A phenylalanine on a strand, with loop prolines just beyond it, distinguishes this site on a cupin type-1 domain-containing protein from Deinococcus. The binder is an antibody Fv.

Target: MTLLPQTPRQTTETPNGNSVTALATPSLGATDISVIRQRQRPGGFNPPHFHDREELTVLLEGRVNVSVNGEQTTLEAGDTLLIPASVLHSIENTGDTDAQWLIVSAAGIRFFSEAGDEMHPGWAK

Starting design: VH: QVQLVQSGAEVKKPGASVKVSCKASGYFFTYYSIHWVRQAPGQGLEWMGYIVPRQGPTKYNEKFKGKATMTSDTSASTAYMELSSLRSDDTAVYYCARLPDSKGSLDYWGQGTTVTVSS VL: DIVMTQSPSTLSASVGDRVTITCKASQSIQTNLAWYQQKPGKAPKLLISDADILRSGVPSRFSGSGSGTEFTLTISSLQPDDFATYFCQQEQTFLFTFGQGTKLEIK

Predicted complex (target, then binder):
């Protein structure tokens, strides 16, 4: 049993208006499942990207617009979105308050830009 | 394939201004920040700031506030940087470079634009 | 600002040598460090992100290591194409700063 306490935790700020916090990742001792918390300010966004494995988005606060393979949908707080492997997706906060969600996936899930370049975000390590 | 193509070399007199362009192709321009980096002759790299074409914030290195203005035209997939009140120590090569969403690595660079300021 | 200091400023080496370039940060940047290669008249080229992650297409003779305040770029067996200037860059904050550069010259 390992407690992964809230503090001290590193939060990464991105140019796109996101604050990203690793809650459980391989570098924190997770072997099978990763959990990352993301807060997105009004007007913030995640560009189109995809993964080698499926991913869940569990919206905790606010509302966001999500594009999955070109199909648009709106998430409200309490919604969960399942995003299949290899499916291009993007998220935008078009509201006037912060949105916050959990990203749940396989530990070691890979990140790819729309152009297919593999990315290596430190907060997911 | 991702490509950033910059406008050509400029020769200016002190007090003038110059606007450098950076045309992007091969990716969704509005989703990625464009960073500007300068390199004075014989010197290292100096980060100037960025713009996020899609509604994200523009951020400047404090050193270049008031000197540089970064803008974009999303319909043309082009970022711009304007330098005002040019002085001889503004002589440099100016690069644009793309940053992916995640962290801090500038993965694609323009070819550079040489700006020369001489009397 | 986070100051990045590279050493040495210039390094002379021969083809086949193992070379190491050091980058020190004025405060901890964890693993948030990139390495760039720049040849004369060309834009910088990204080699390594996050201290030790090799960019796709970069030869495996390049490697990075380090965390906190001290980082190294290593070329295990120097090739003619590797003579260039190398820059480190901190990615801890979005107020990016670069090291002053290390020029790698043929001996």
């Amino acid at each position: 049993m390992t407690l992964l306490p809230q503090t001290p935790r590193q939060t990464t700020e991105t140019p796109n208006g996101n604050s990203v916090t690793a809650l459980a990742t391989p570098s924190l001792g997770a072997t099978d499942i990763s959990v990352i918390r993301q807060r997105q300010r009004p007007g913030g966004f995640n560009p189109p990207h995809f993964h080698d494995r499926e991913e869940l988005t569990v919206l905790l606060e606010g509302r966001v617009n999500v594009s999955v393979n070109g199909e648009q949908t709106t998430l409200e707080a309490g919604d969960t979105l399942l995003i299949p492997a290899s499916v291009l997706h993007s998220i935008e906060n078009t509201g006037d308050t912060d949105a916050q969600w959990l990203i749940v996936s396989a530990a070691g899930i890979r990140f790819f830009s729309e152009a297919g370049d593999e990315m290596h975000p430190g907060w997911a390590k | 394939q991702v490509q950033l193509v910059q406008s050509g070399a400029e020769v200016k007199k002190p007090g003038a201004s110059v606007k450098v362009s950076c045309k992007a192709s091969g990716y969704f321009f509005t989703y990625y920040s464009i960073h500007w980096v300068r390199q004075a002759p014989g010197q290292g790299l100096e980060w100037m700031g960025y713009i996020v074409p899609r509604q994200g914030p523009t951020k400047y290195n404090e050193k270049f506030k008031g000197k540089a203005t970064m803008t974009s035209d999303t319909s043309a997939s082009t970022a711009y940087m304007e330098l005002s009140s040019l002085r001889s120590d503004d002589t440099a090569v100016y690069y644009c470079a793309r940053l992916p969403d995640s962290k801090g690595s500038l993965d694609y660079w323009g070819q550079g634009t040489t700006v020369t300021v001489s009397s | 600002d986070i100051v990045m200091t590279q050493s040495p400023s210039t390094l002379s080496a021969s083809v086949g040598d193992r070379v190491t370039i050091t980058c020190k940060a004025s405060q901890s940047i964890q693993t948030n460090l990139a390495w760039y290669q720049q040849k004369p008249g060309k834009a910088p080229k990204l080699l390594i992100s996050d201290a030790d992650i090799l960019r796709s297409g970069v030869p495996s003779r390049f490697s990075g290591s380090g965390s906190g305040t001290e980082f190294t770029l290593t070329i295990s067996s120097l090739q003619p194409d590797d003579f260039a200037t190398y820059f480190c860059q901190q990615e801890q904050t979005f107020l990016f700063t670069f090291g002053q550069g290390t020029k790698l010259e043929i001996k």

All structures and binding outcomes here come from computation, with nothing measured at the bench. Numbering runs sequentially along each chain. Binder residues carry VH or VL, and residues without a prefix belong to the target.

## Round 1

Do VH Arg98Gly and VL Ile53Met together raise, lower or preserve binding? They are predicted to lower it, so the start remains the running best. The substitutions remove a charge from CDR-H3 and make a CDR-L2 side chain more flexible. Neither design is placed reliably on the target, so contacts cannot explain the loss.

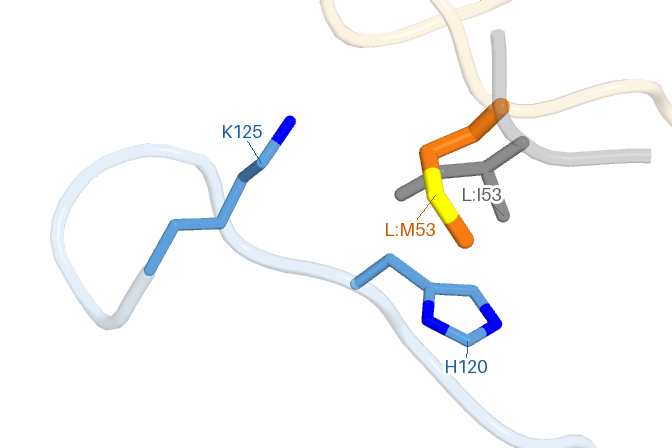
VL Ile53Met near His120 and Lys125, with the old side chain gray, the new one orange and target residues blue. Only one of the repeated predictions is pictured each time, with dashes for its possible hydrogen bonds; the text follows the consensus of the predictions, so the two can differ.

## Round 2

Would VH Gln55Asn outcompete the running best? Yes, the prediction is that it would, and it is carried forward. The previously uncertain complex now has a credible arrangement, with this CDR-H2 asparagine grazing Gly43. The shorter amide may fit better beside the target's backbone.

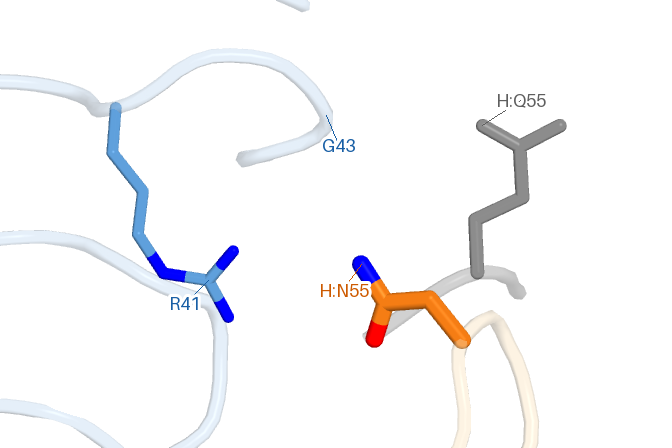
VH Gln55Asn with Arg41 and Gly43.

## Round 3

Before VH Val52Ile goes on the order sheet, does it hurt binding? Yes, predicted binding suffers badly. In CDR-H2, valine rests against Pro15 and Phe45, whereas isoleucine leaves the antibody's placement uncertain. There may be no room between those rings for an extra carbon.

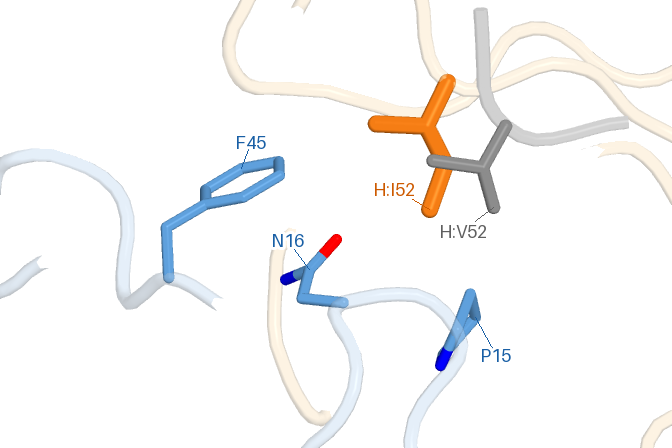
VH Val52Ile with Pro15, Asn16 and Phe45.

## Round 4

Is VH Tyr50Gly with VH Asp101Asn an improvement or a regression? A large predicted regression. Beforehand, the CDR-H2 tyrosine lies against Pro15, while the CDR-H3 aspartate hydrogen-bonds to Asn16 and touches Pro47. Afterward, no dependable complex emerges. Losing the ring is a plausible cause, but neither substitution is tested alone.

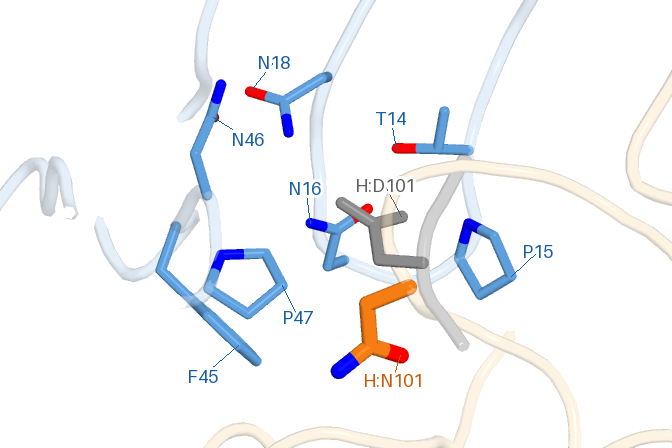
VH Asp101Asn with nearby Thr14, Pro15, Asn16 and Pro47.

## Round 5

Do VH Asn55Gln and VL Ser49Thr raise, lower or preserve binding? They are predicted to preserve it, and neither is kept. VH Asn55 brushes Gly43 and framework residue VL Ser49 brushes His120, while their replacements hold no lasting contact. VH Asp101 gains hydrogen bonds to Thr14 and the Asn16 backbone, which might offset the return to glutamine.

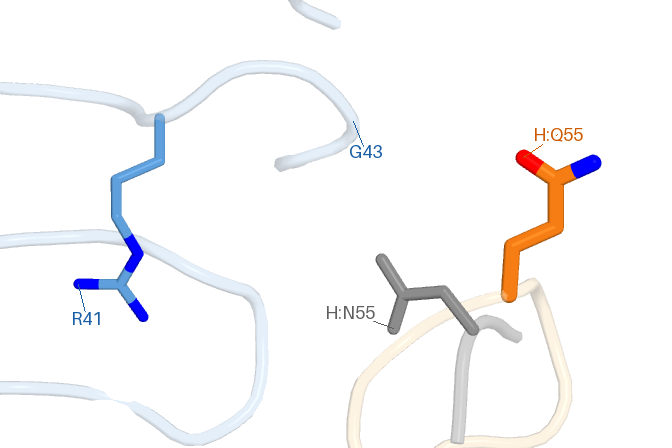
VH Asn55Gln with Arg41 and Gly43.

## Round 6

Would VL Ile53Val outcompete the running best? Plausibly not; they are modelled as evenly matched, so isoleucine stays. Both side chains lean on His120, suggesting that isoleucine's extra carbon adds little.

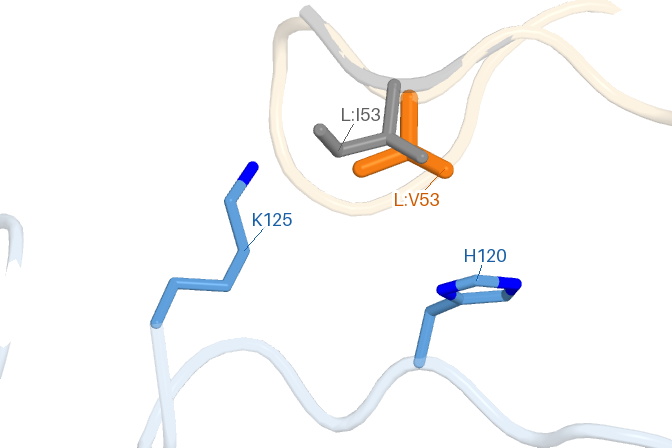
VL Ile53Val with His120 and Lys125, the old binder overlaid on the new pose.

## Round 7

Before we order VH Asp101Gln, does it hurt binding? No, it is essentially neutral in the prediction, and aspartate stays. Glutamine gives up the hydrogen bond to Asn16, still touches Pro47 and reaches Met119. The new packing may balance the lost bond, and a negative charge seems dispensable here.

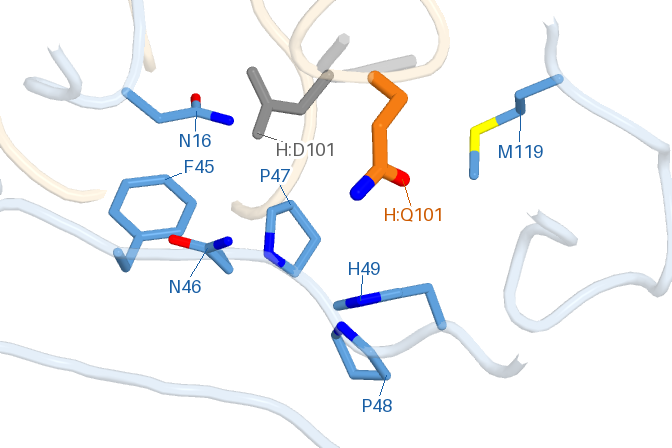
VH Asp101Gln with nearby Asn16, Pro47 and Met119.

## Round 8

Is VL Asn32His an improvement or a regression? Neither; computed binding is on par, and asparagine remains. In CDR-L1, histidine turns a glancing contact with Gly122 into packing. VH Ser102 also meets Thr14 and VL Gln30 hydrogen-bonds to Gln10, yet the added contacts bring no evident advantage.

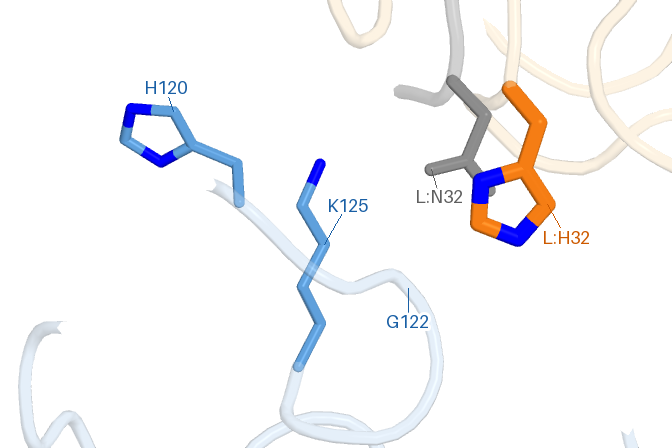
VL Asn32His with His120, Gly122 and Lys125.

## Round 9

Does VL Ile53Tyr raise, lower or preserve binding? It raises predicted binding and joins the running best. Tyrosine sits against His120 as isoleucine does, but an aromatic ring may suit the flat imidazole better than isoleucine or valine can. Elsewhere, VH Ser102 meets Thr14, while VH Lys103 gains contact with Phe111 and a backbone-to-backbone hydrogen bond with His120.

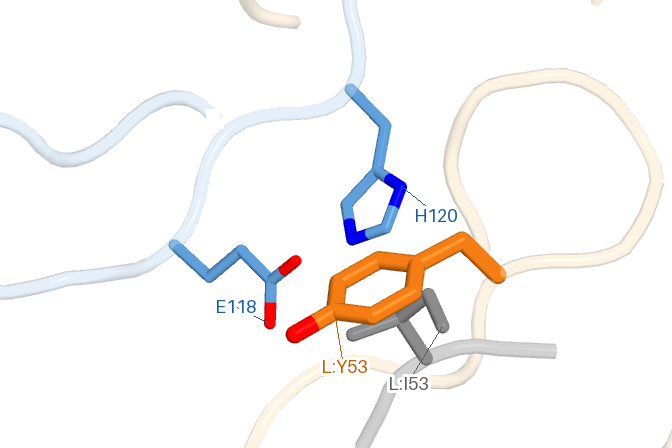
VL Ile53Tyr with Glu118 and His120.

## Round 10

Would VH Arg54Tyr outcompete the running best? No, it is expected to lose. This CDR-H2 arginine lies against Phe45 and forms a salt bridge with Glu92. Tyrosine touches both and hydrogen-bonds to Glu92, and VL Tyr53 gains a hydrogen bond to His120. These apparently cannot replace the charge pairing.

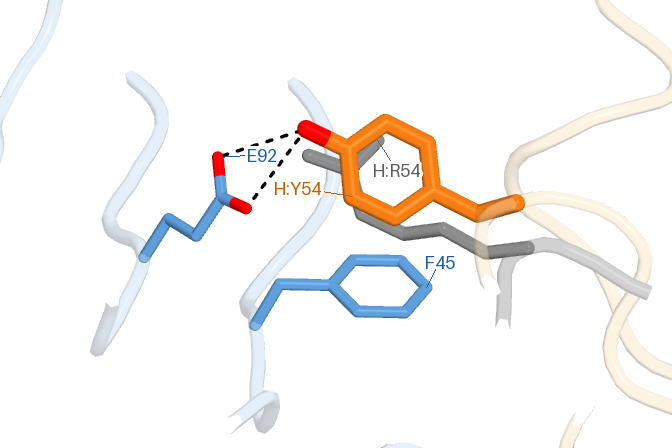
VH Arg54Tyr with Phe45 and Glu92.

## Round 11

Before VH Asn55His goes on the order sheet, does it hurt binding? Yes, modelled binding suffers. In the running best, asparagine now hydrogen-bonds to the Gly43 backbone. Histidine makes no persistent contact, perhaps because its ring cannot adopt the same geometry. VH Tyr31 newly touches Phe45, without rescuing the variant.

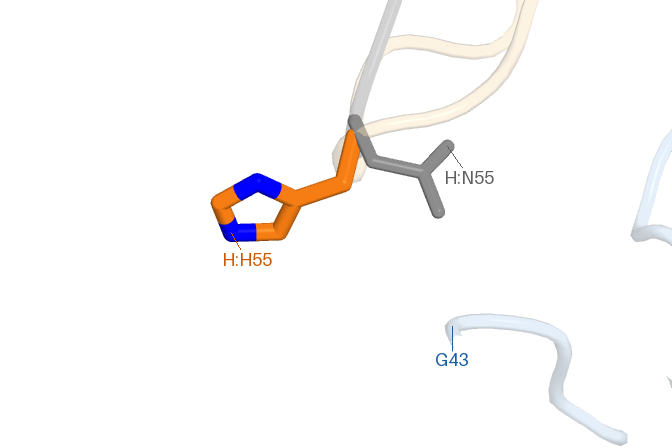
VH Asn55His with Gly43.

## Round 12

Is VH Tyr31Met an improvement or a regression? A predicted regression. In CDR-H1, methionine keeps tyrosine's contacts with Pro47 and Pro48 and adds Phe45. Although VH Asp101 gains Met119, VH Lys103 loses Phe111, Met119 and its backbone bond with His120. The cost may therefore arise in a neighbouring loop.

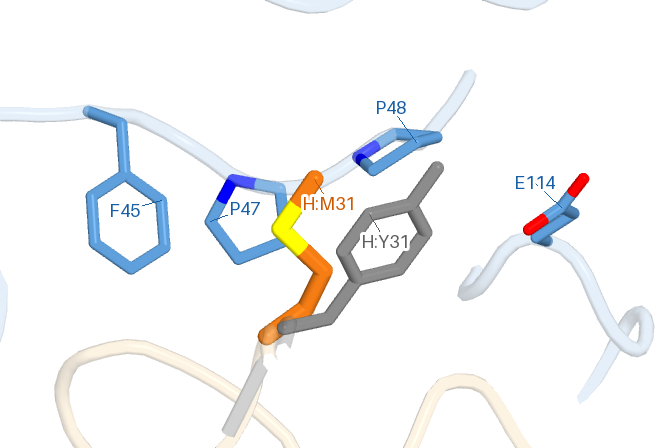
VH Tyr31Met with Phe45, Pro47, Pro48 and Glu114.

## Round 13

Does VL Phe94Tyr raise, lower or preserve binding? It preserves predicted binding and is not adopted. Either CDR-L3 ring covers Glu13, Thr14 and Pro15, and tyrosine extends to Thr12. VH Asp101 picks up Met119 while VH Lys103 loses its backbone bond with His120, so gains and losses may cancel.

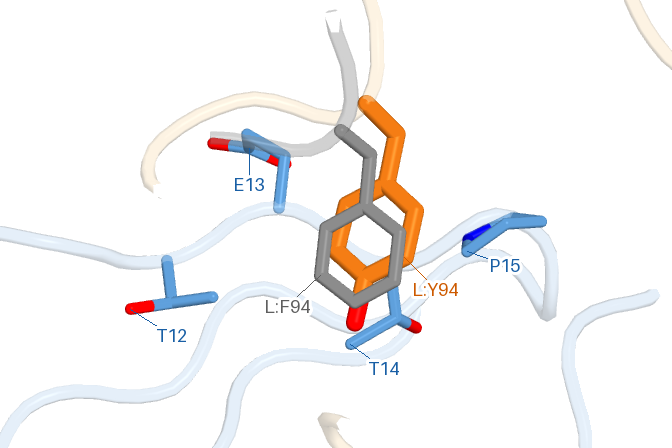
VL Phe94Tyr with Thr12 through Pro15.

## Round 14

Would VL Phe94Asp outcompete the running best? Yes, by a wide predicted margin, and it is carried forward. Aspartate keeps the packing with Thr14 and Pro15 but not with Glu13. Meanwhile, Gln10 trades its hydrogen bond with VL Gln92 for bonds to the backbone and side chain of VL Ser28, and settles against VL Gln30. A small polar residue may let VL seat better than either ring allows.

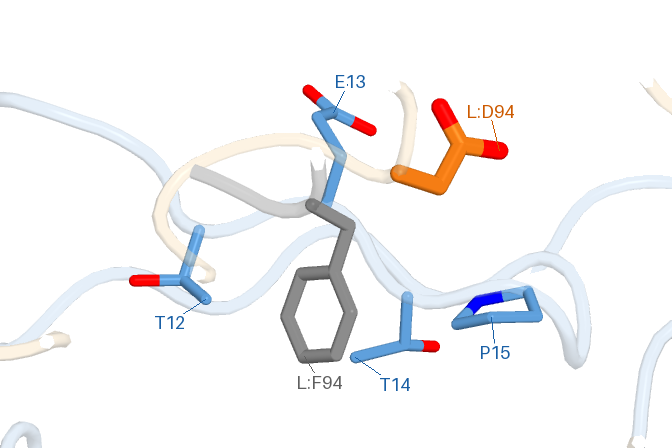
VL Phe94Asp with Thr12 through Pro15.

## Round 15

Before we order VL Gln30Tyr, does it hurt binding? Yes, computed binding suffers. The CDR-L1 glutamine rests on Gln10 and hydrogen-bonds to Thr12. Tyrosine still touches Gln10 and bonds to its backbone instead, while VL Ser28 loses its bonds to Gln10. The bulky ring probably disturbs this polar network.

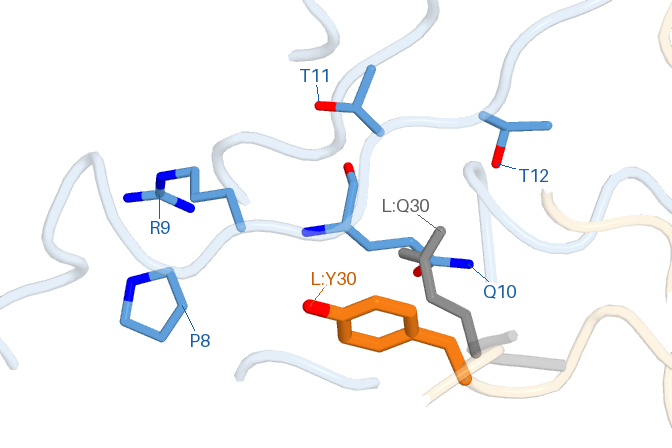
VL Gln30Tyr with Pro8 through Thr12.

## Round 16

Is VH Pro57Tyr with VH Lys103Glu an improvement or a regression? A predicted improvement, and both are kept. In CDR-H2, tyrosine reaches Arg41, where proline has no stable contact. In CDR-H3, lysine's packing with Pro121 and Trp123 gives way to glutamate touching Met119 and hydrogen-bonding to the His120 backbone.

Elsewhere, the VH Tyr31 backbone bonds to Asn16 and VL Phe96 meets Pro15. VH Tyr32 leaves Pro47, VH Val52 leaves Pro15, and VL Asp50 loses its bond to the Gly122 backbone. Neither substitution can be credited alone.

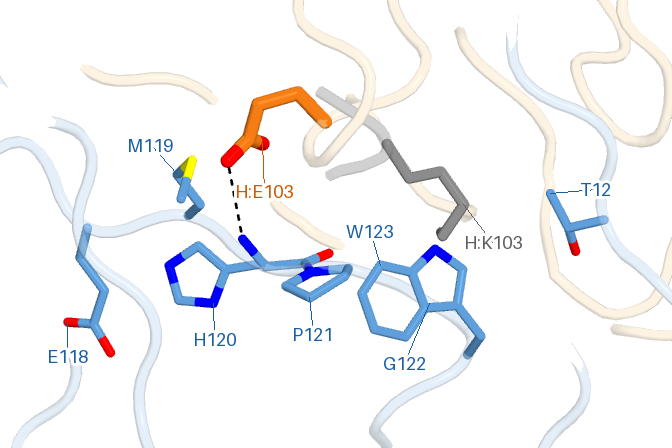
VH Lys103Glu with nearby Met119, His120, Pro121 and Trp123.

## What the predictions favor

The round 16 design is the overall best, predicted to bind far better than the start. It carries VH Gln55Asn, VH Pro57Tyr, VH Lys103Glu, VL Ile53Tyr and VL Phe94Asp.

Final design: VH: QVQLVQSGAEVKKPGASVKVSCKASGYFFTYYSIHWVRQAPGQGLEWMGYIVPRNGYTKYNEKFKGKATMTSDTSASTAYMELSSLRSDDTAVYYCARLPDSEGSLDYWGQGTTVTVSS VL: DIVMTQSPSTLSASVGDRVTITCKASQSIQTNLAWYQQKPGKAPKLLISDADYLRSGVPSRFSGSGSGTEFTLTISSLQPDDFATYFCQQEQTDLFTFGQGTKLEIK

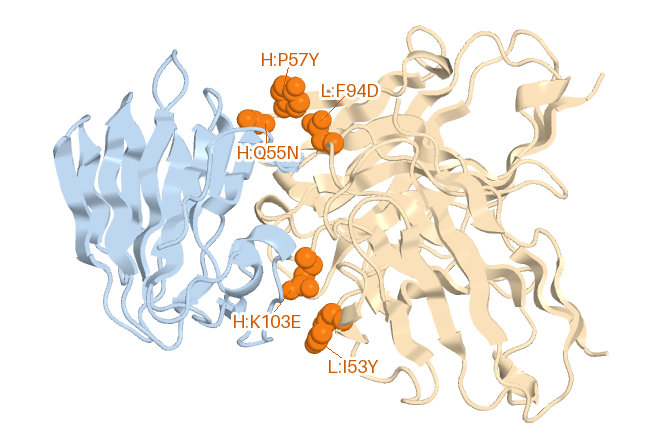
The whole final complex, with the target pale blue, the binder pale orange and side chains that differ from the start as orange spheres.

Around Phe45, the predictions favor a compact valine at VH 52, an arginine at VH 54 to pair with Glu92, and a short amide at VH 55 for the Gly43 backbone. Pro15 is surrounded by hydrophobic side chains, including VH Tyr50, VH Leu99 and VL Phe96, while VH Tyr31 covers Pro47 and Pro48.

Along Gln10 to Thr14, they favor modest-sized polar residues: VL Asp94, VL Ser28 and VL Gln30. His120 suits a tyrosine at VL 53, and Lys125 pairs with the acidic VL Asp50 and VL Asp52. VH Tyr57 and VH Glu103 are supported only together, while VH 101 tolerates glutamine and VL 32 histidine.

The predictions argue against extra bulk at VH 52, rings at VH 54, VH 55 or VL 30, and methionine at VH 31, even where the replacement touches more of the target.